# Shaping a minibinder against an NHL repeat protein

Target, an NHL repeat containing protein from Rotaria magnacalcarata (possibly a single domain of it): MDNLRYLYVSDTGKYEVRKYQLKDKNGTLVAGGNGQGNGINQLHTPTYIYVDQQQNVYVSDSSNHRVMCCTQGAKQGSVIVGGNGSGAAANQFNGSGALNFDQHGNLYVVDFLNFRVQRFSLK

Starting binder, 64 residues: LSWEHLFRRIDLPGGSWEVEVPKEDLDEERFLALYDLIEEKRREGFYVQVRLRDGVIIARFIKA

Predicted complex (target, then binder):
């Protein structure tokens, strides 16, 4: 068994993201888990997850129109894009969706109800 | 190849598809196959949503 392999799984009914390894069937909380809400320790609708090489966990918190970044072991996340209300401005989403990074470190986020993909340079 | 004999592919409207794996069925083989499947599809450019619902892990693959 490779102890570096984790399955990162969202649970919209518990408003959390957990990571699981083979030996730990209960998993470890990595984001949310403090009830439904828009606080930095909460999630509303965690839909998509990306994990970078430093094990930072990026969560699309769709109904809060934001992407959260949660460092391993932290008790709360940081809003890295969005979180400025629902809308079509460059700093807004209308339902943040799927996300990915390119090889240059740019973040791409689907902006569902604005029918666009937004690109962010996070340097 | 290993995931195809372990998991049933469920086709969804719009060309998306998913596999469903009861959490209680996750032995070493299934855990590794699911992990490898998810990583492979992300590298192929799929958006991947992984959820836990009623004790079942659902991995959904959405072509970008």
């Amino acid at each position: 068994m490779d102890n570096l392999r984790y399955l990162y799984v969202s649970d919209t009914g518990k408003y959390e993201v957990r990571k699981y390894q083979l030996k730990d069937k209960n998993g470890t909380l990595v984001a949310g888990g403090n009830g439904q809400g828009n606080g930095i320790n909460q999630l509303h609708t965690p839909t998509y997850i990306y994990v970078d090489q430093q094990q930072n966990v990026y969560v699309s918190d769709s109904s809060n129109h934001r992407v959260m970044c949660c460092t391993q072991g932290a008790k709360q996340g940081s809003v890295i894009v969005g979180g400025n209300g629902s809308g079509a401005a460059a700093n807004q989403f209308n339902g943040s969706g799927a996300l990915n990074f390119d090889q240059h470190g740019n973040l791409y986020v689907v902006d569902f109800l604005n029918f666009r993909v937004q690109r962010f340079s996070l340097k | 190849l290993s995931w195809e004999h372990l998991f049933r592919r469920i086709d969804l409207p719009g060309g998306s598809w998913e596999v469903e794996v009861p959490k209680e069925d996750l032995d070493e083989e299934r855990f590794l196959a699911l992990y490898d499947l998810i990583e492979e599809k992300r590298r192929e450019g799929f958006y991947v949503q992984v959820r836990l619902r009623d004790g079942v892990i659902i991995a959904r693959f959405i072509k970008a």

The site has two parts. The binder's first helix and a nearby loop cover target Arg5, Tyr6, Leu7 and the stretch from Tyr20 to Lys25. Its third strand forms backbone hydrogen bonds with target Ser10 and reaches target Val9, Thr47, Tyr48, Ala98 and Val110.

All structures and binding outcomes here come from computation, not experiment. Each candidate is made from, and compared with, the best design so far, called the reference. Residues are the binder's unless marked as the target's.

## Candidate 1

Two loop residues change: lysine 23 to methionine and leucine 26 to glutamine. Lys23 rests against target Tyr20, and both residues hydrogen-bond to target Lys25, Leu26 through its backbone.

The mutations are predicted to leave the binder about as potent as before. Met23 lies against target Tyr20 and Lys25, while Gln26 only grazes the surface. Packing may compensate for the lost hydrogen bonds.

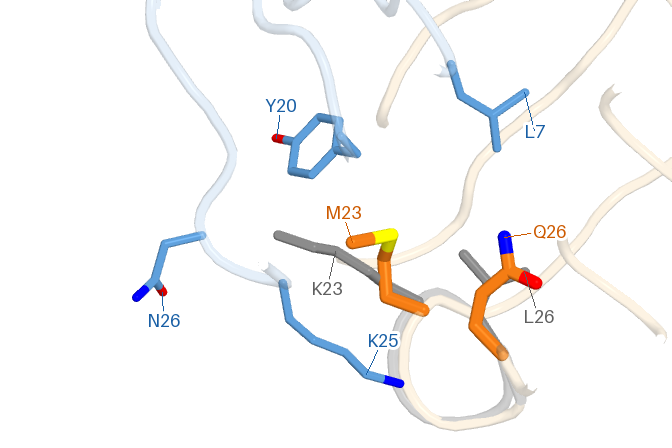
Lysine 23 to methionine and leucine 26 to glutamine near target Tyr20 and Lys25, with old side chains gray, new ones orange and target residues blue. Throughout, dashed lines are the polar contacts of just the one model drawn; the discussion ignores those that don't recur across predictions.

## Candidate 2

Next come leucine 26 to phenylalanine and phenylalanine 31 to leucine. Leu26's backbone bonds to target Lys25, and Phe31, on the helix, nestles among target Arg5, Leu7, Tyr20, Gln21 and Leu22.

By prediction, the pair probably impairs binding severely. No reliable bound arrangement emerges. Leucine may underfill the space around position 31, or the new loop ring may not fit.

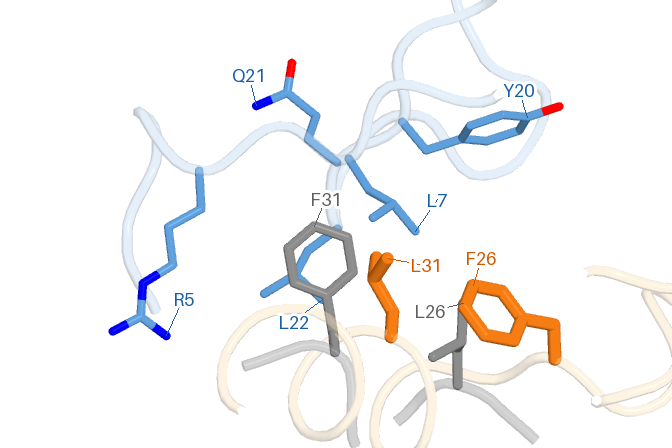
Phenylalanine 31 to leucine and leucine 26 to phenylalanine, with target Leu7, Tyr20 and Leu22.

## Candidate 3

This candidate combines leucine 32 to serine with tyrosine 47 to arginine. Helical Leu32 touches target Arg5, and Tyr47, on the third strand, covers target Ala98 and Val110.

In the modelled complex, the variant binds about as favorably as the reference. Both new residues make only faint contact, and Ile62 leaves target Tyr48. A new salt bridge between Asp36 and target Arg5 may offset these losses.

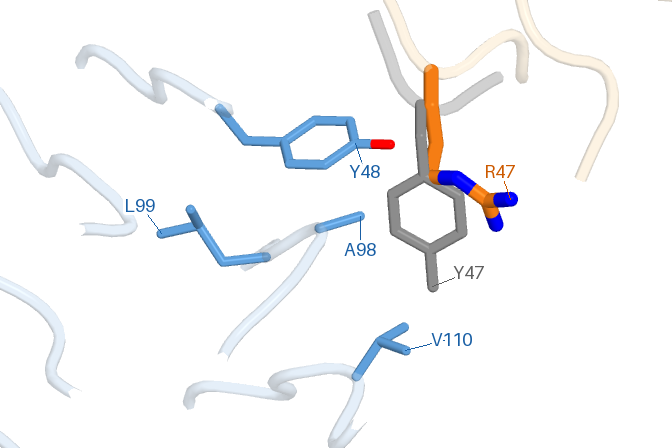
Tyrosine 47 to arginine beside target Tyr48, Ala98 and Val110.

## Candidate 4

The mutations are glycine 14 to asparagine and arginine 51 to leucine. Gly14, in a loop, has no lasting target contact, while Arg51, on the third strand, brushes target Val9 and Ser10.

With both in place, binding is expected to increase, and this becomes the reference. Asn14 still has no stable partner, Leu51 additionally grazes target Pro46 and Thr47, and Val50 loses one hydrogen bond to target Ser10. These contacts do not explain the gain, and neither mutation can be credited alone.

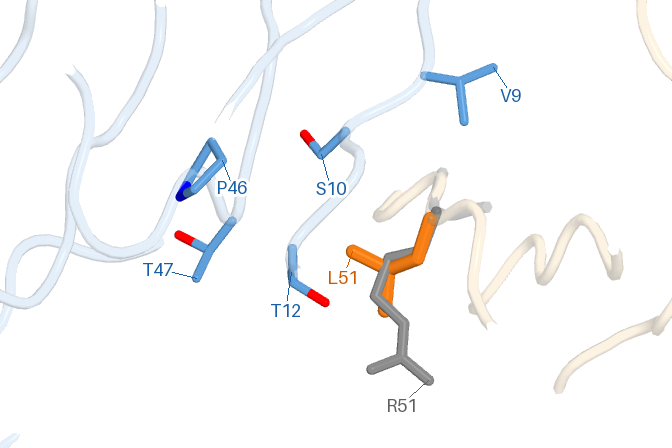
Arginine 51 to leucine near target Val9, Ser10, Pro46 and Thr47.

## Candidate 5

The third strand takes valine 50 to tryptophan and arginine 53 to histidine. Val50 contacts target Val9 and pairs with the backbone of target Ser10. Arg53 hydrogen-bonds to target Thr12.

What this does to predicted binding is reduce it sharply. The binder cannot be placed with confidence. Tryptophan may be too bulky to let the strands pair, though histidine could contribute.

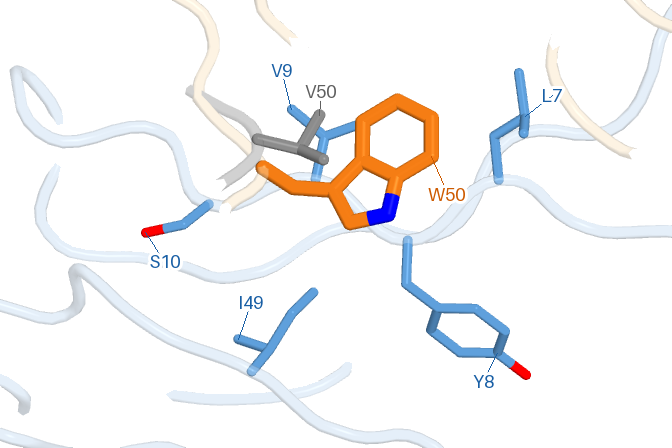
Valine 50 to tryptophan among target Tyr8, Val9, Ser10 and Ile49.

## Candidate 6

Two changes are made: isoleucine 38 to leucine and leucine 52 to aspartate. Helical Ile38 skims target Leu7, and Leu52 bonds backbone to backbone with target Ser10.

The computed outcome for binding is essentially no change. Leu38 remains peripheral. Asp52 keeps the backbone bond but meets the like-charged target Asp11, and Lys23 shifts its hydrogen bond from target Lys25 to target Tyr20. Position 52 may be tolerant because its main contact uses the backbone.

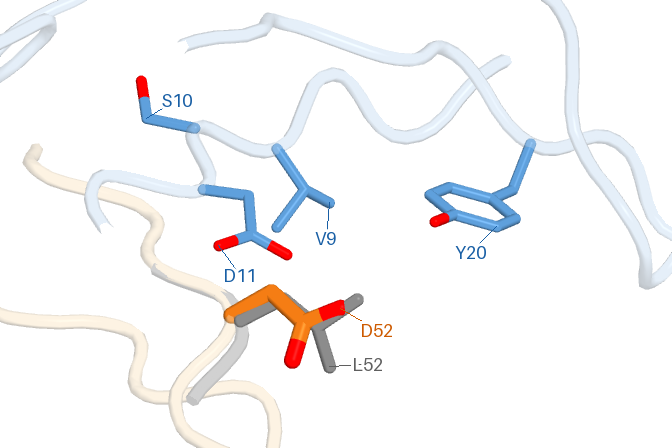
Leucine 52 to aspartate beside target Ser10 and Asp11.

## Candidate 7

The helix receives glutamate 28 to methionine and phenylalanine 31 to tyrosine. Glu28 touches target Leu22, near the like-charged target Asp2. Phe31 sits among target Arg5, Leu7 and Tyr20 through Leu22.

The mutations render the binder far less potent in prediction. Met28 still touches target Leu22, while Tyr31 hydrogen-bonds to the backbone of target Arg5, Leu7 and Tyr20. Burying a hydroxyl may cost more than these bonds repay, although the two mutations are not separated.

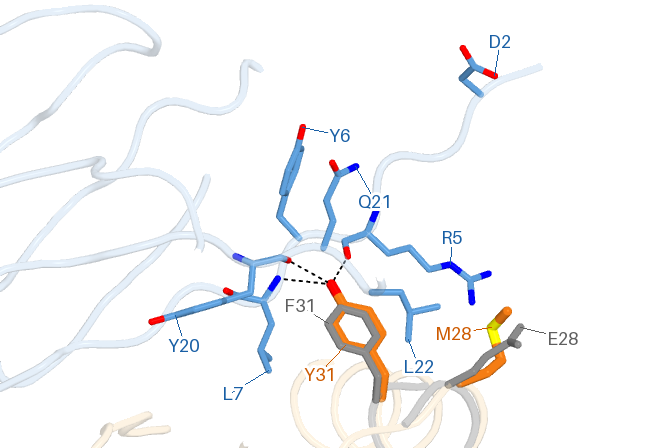
Phenylalanine 31 to tyrosine and glutamate 28 to methionine, with target Arg5, Leu7, Tyr20 and Leu22.

## Candidate 8

Consider leucine 26 to valine with arginine 53 to glutamate. In the current reference, Leu26 grazes target Leu7, and Arg53 hydrogen-bonds to target Thr12.

The pair probably makes little difference to modelled binding. Val26's backbone bonds to target Lys25, and Glu53 hardly reaches target Thr12. The arginine's bond may be dispensable, or the loop bond may replace it.

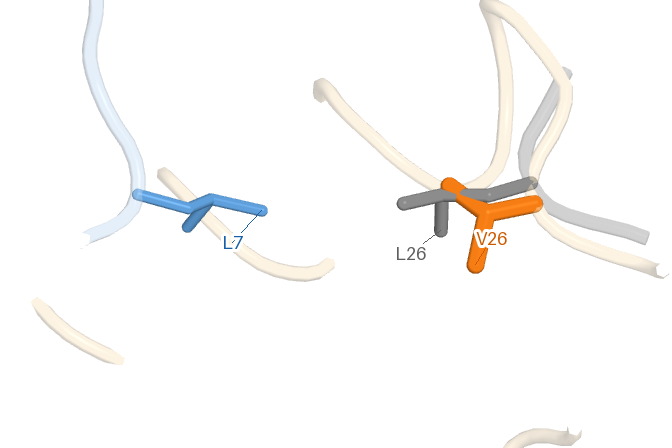
Leucine 26 to valine near target Leu7.

## Candidate 9

Here the mutations are valine 50 to glutamine and leucine 52 to isoleucine. Both original residues pair with the backbone of target Ser10, and Val50 also touches target Val9.

In the computed complex, this variant binds about as well as the reference. The pairing survives. Gln50 bonds to the backbone of target Tyr8 and contacts target Ile49, while Ile52 meets target Val9 and Asp11. The cost of stripping water from glutamine may cancel the added contacts.

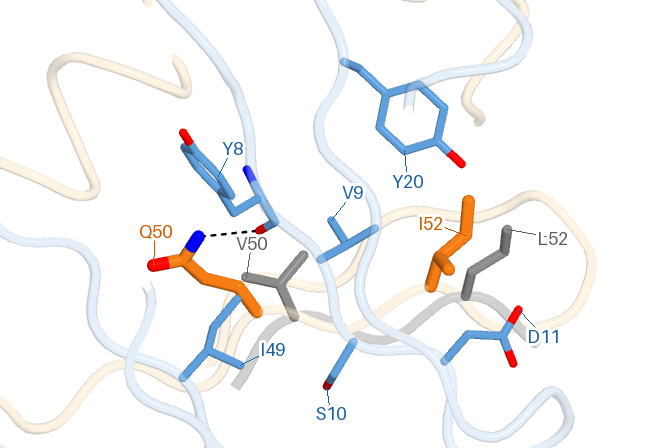
Valine 50 to glutamine and leucine 52 to isoleucine along target Tyr8 through Asp11.

## Candidate 10

Serine 16 to asparagine accompanies tyrosine 47 to phenylalanine. Ser16, on the second strand, has no persistent target contact, and Tyr47 lies on target Ala98 and Val110.

Once both are made, binding is expected to stay roughly level. Asn16 stays off the interface, and Phe47 retains target Ala98 but not Val110. The tyrosine hydroxyl appears unnecessary.

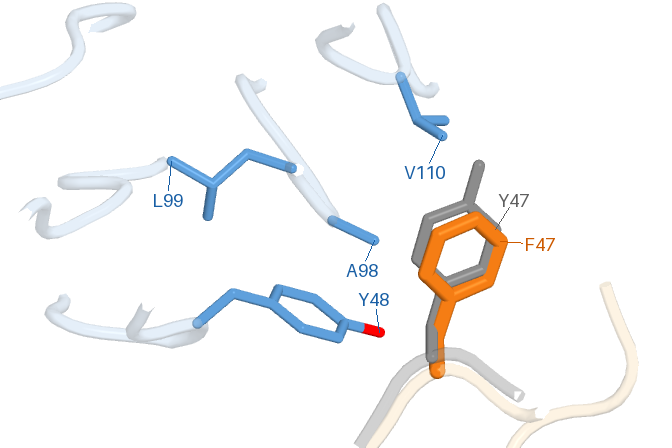
Tyrosine 47 to phenylalanine near target Ala98 and Val110.

## Candidate 11

Tyrosine 35 to tryptophan is paired with glutamine 49 to isoleucine. Helical Tyr35 lies across target Arg5, Tyr6 and Leu7. Gln49, on the third strand, bonds to the backbone of target Thr47 and touches target Tyr48.

The predicted effect on binding is essentially nothing. Trp35 contacts target Arg5 and Leu7 and bonds to the backbone of target Tyr6. Ile49 rests against target Thr47 and Tyr48. Both may be adequate substitutes, or their effects may cancel.

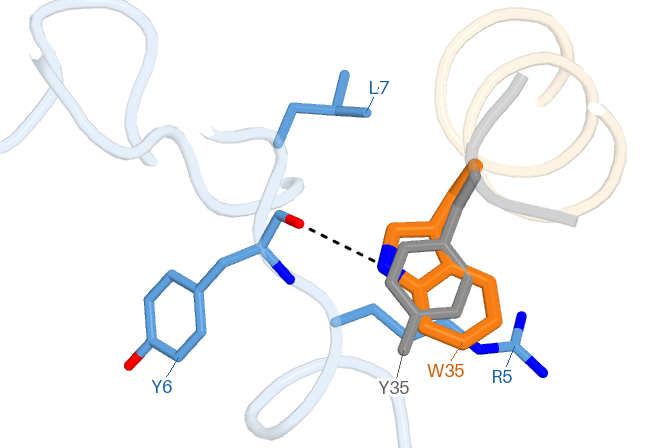
Tyrosine 35 to tryptophan beside target Arg5, Tyr6 and Leu7.

## Candidate 12

The changes are tyrosine 35 to glycine and leucine 51 to aspartate. Tyr35 covers target Arg5 through Leu7, and Leu51 lightly touches target Val9, Ser10, Pro46 and Thr47.

The outcome is a decline in predicted binding. Gly35 makes little contact, although Asp51 hydrogen-bonds to target Ser10 and Asp36 forms a salt bridge with target Arg5. The polar gains seem unable to replace the ring, the leucine or both.

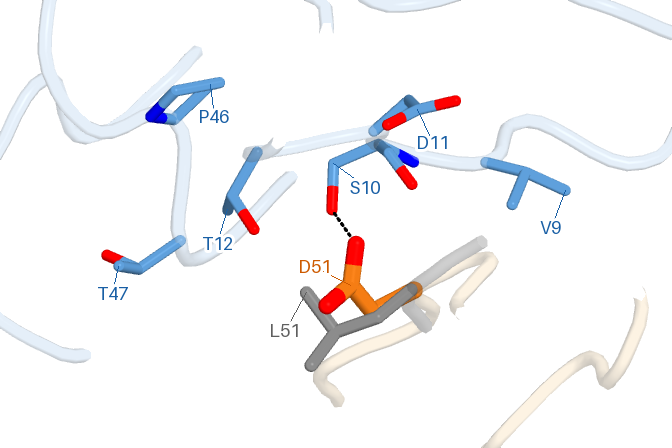
Leucine 51 to aspartate near target Ser10, Asp11, Pro46 and Thr47.

## Candidate 13

The same positions now take tyrosine 35 to phenylalanine and leucine 51 to valine. Again, Tyr35 starts against target Arg5 through Leu7, and Leu51 near target Val9, Ser10, Pro46 and Thr47.

These mutations are predicted to render the binder less potent. Phe35 preserves the ring's contacts, while Val51 no longer reaches target Pro46 or Thr47. That shorter reach, shared by Asp51, may matter, as may the missing hydroxyl at 35.

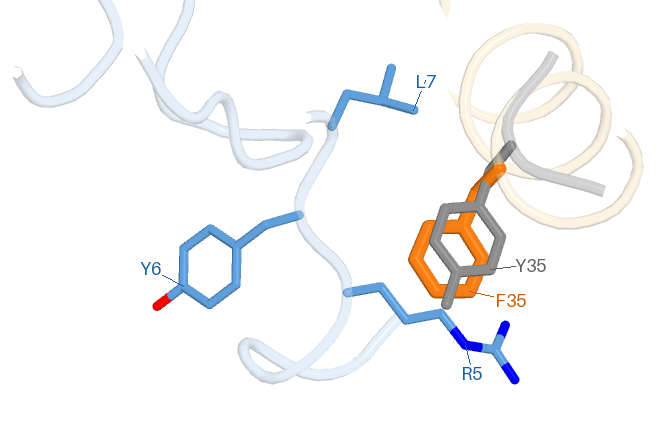
Tyrosine 35 to phenylalanine beside target Arg5, Tyr6 and Leu7.

## Candidate 14

Leucine 34 to lysine joins arginine 53 to glutamate. Helical Leu34 leans on target Leu7, and Arg53 bonds to target Thr12.

The pair probably impairs binding, as computed. Lys34 finds no stable partner, and Glu53 only brushes target Thr12. Since Glu53 is tolerated in candidate 8, the likelier cause is the lost hydrophobic contact at 34.

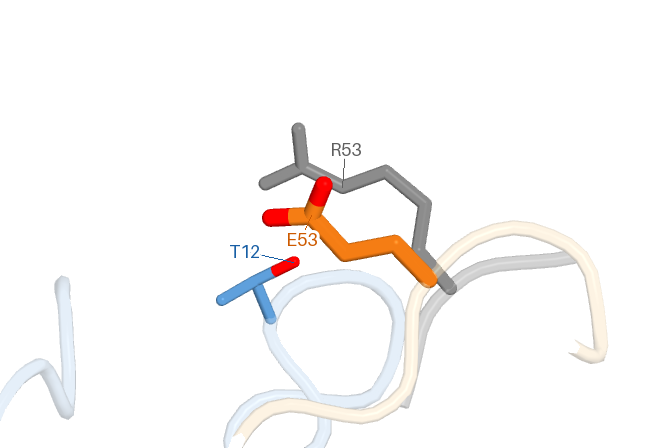
Arginine 53 to glutamate near target Thr12.

## Candidate 15

This candidate carries glutamate 28 to aspartate and tyrosine 47 to phenylalanine. Glu28 touches target Leu22 close to target Asp2, and Tyr47 covers target Ala98 and Val110.

In the modelled complex, the variant binds more favorably and becomes the reference. Asp28 keeps target Leu22, is no longer close to target Asp2, and forms a salt bridge with target Lys25. Phe47 touches target Ala98. Because Phe47 brings no gain in candidate 10, the better-placed charge at 28 is the likelier explanation.

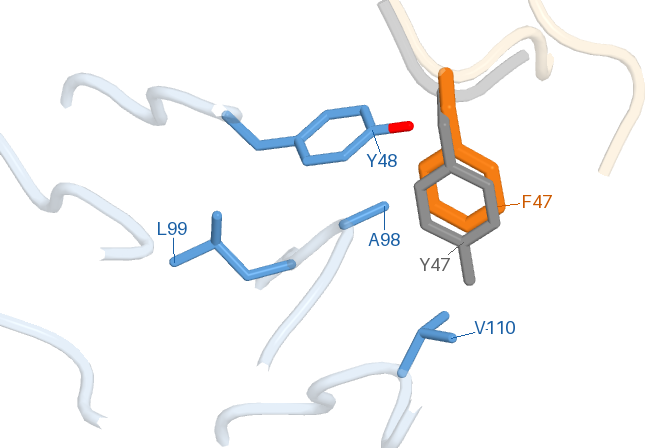
Tyrosine 47 to phenylalanine with target Tyr48, Ala98 and Val110.

## Candidate 16

The single mutation is glutamine 49 to methionine. Gln49 bonds to the backbone of target Thr47 and contacts target Tyr48.

With this change, binding is expected to increase, and the variant becomes the reference. Met49 gives up the hydrogen bond and lies against both target residues. Isoleucine touches the same pair without a gain in candidate 11, so methionine's length and flexibility may matter, although Trp35 complicates that comparison.

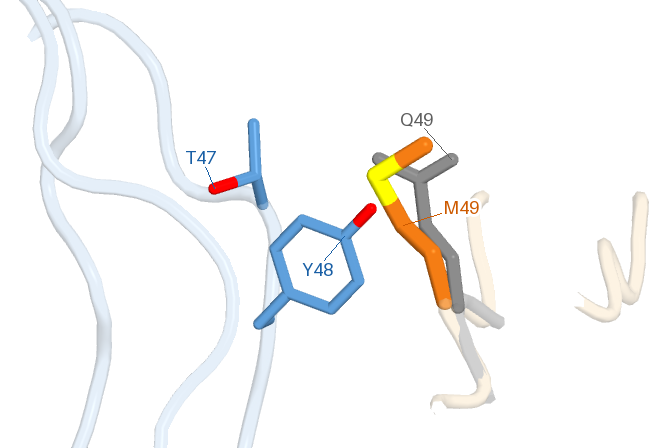
Glutamine 49 to methionine beside target Thr47 and Tyr48.

## What the target wants

Candidate 16 is the best design, with far better predicted binding than the start. It carries Asn14, Asp28, Phe47, Met49 and Leu51.

Final sequence: LSWEHLFRRIDLPNGSWEVEVPKEDLDDERFLALYDLIEEKRREGFFVMVLLRDGVIIARFIKA

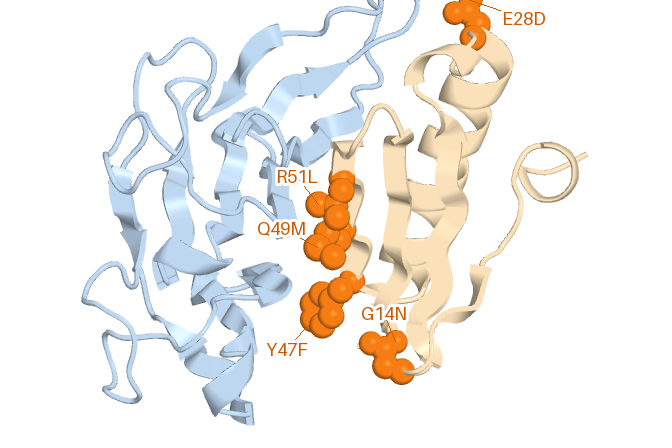
The whole final complex, with the target pale blue, the binder pale orange and side chains that differ from the start as orange spheres.

On the helix, the predictions favor a hydrophobic face around target Leu7: phenylalanine at 31, leucine at 34, and tyrosine or possibly tryptophan at 35. They also favor a short acidic residue at 28, near the target's loop lysines. In the confidently modelled final complex, its salt bridge is to target Lys23 rather than target Lys25.

On the third strand, they favor backbone pairing of positions 50 and 52 with target Ser10, leucine at 51, and methionine at 49 against target Thr47 and Tyr48. Only the methionine's benefit is shown in isolation. Positions 47 and 52 appear to accept varied side chains.

With the caution that these mutations come in pairs, the predictions argue against shrinking Phe31 or giving it a hydroxyl, charging position 34, removing the ring at 35, placing a very bulky residue at 50, or shortening Leu51. Extra hydrogen bonds alone do not ensure better predicted binding.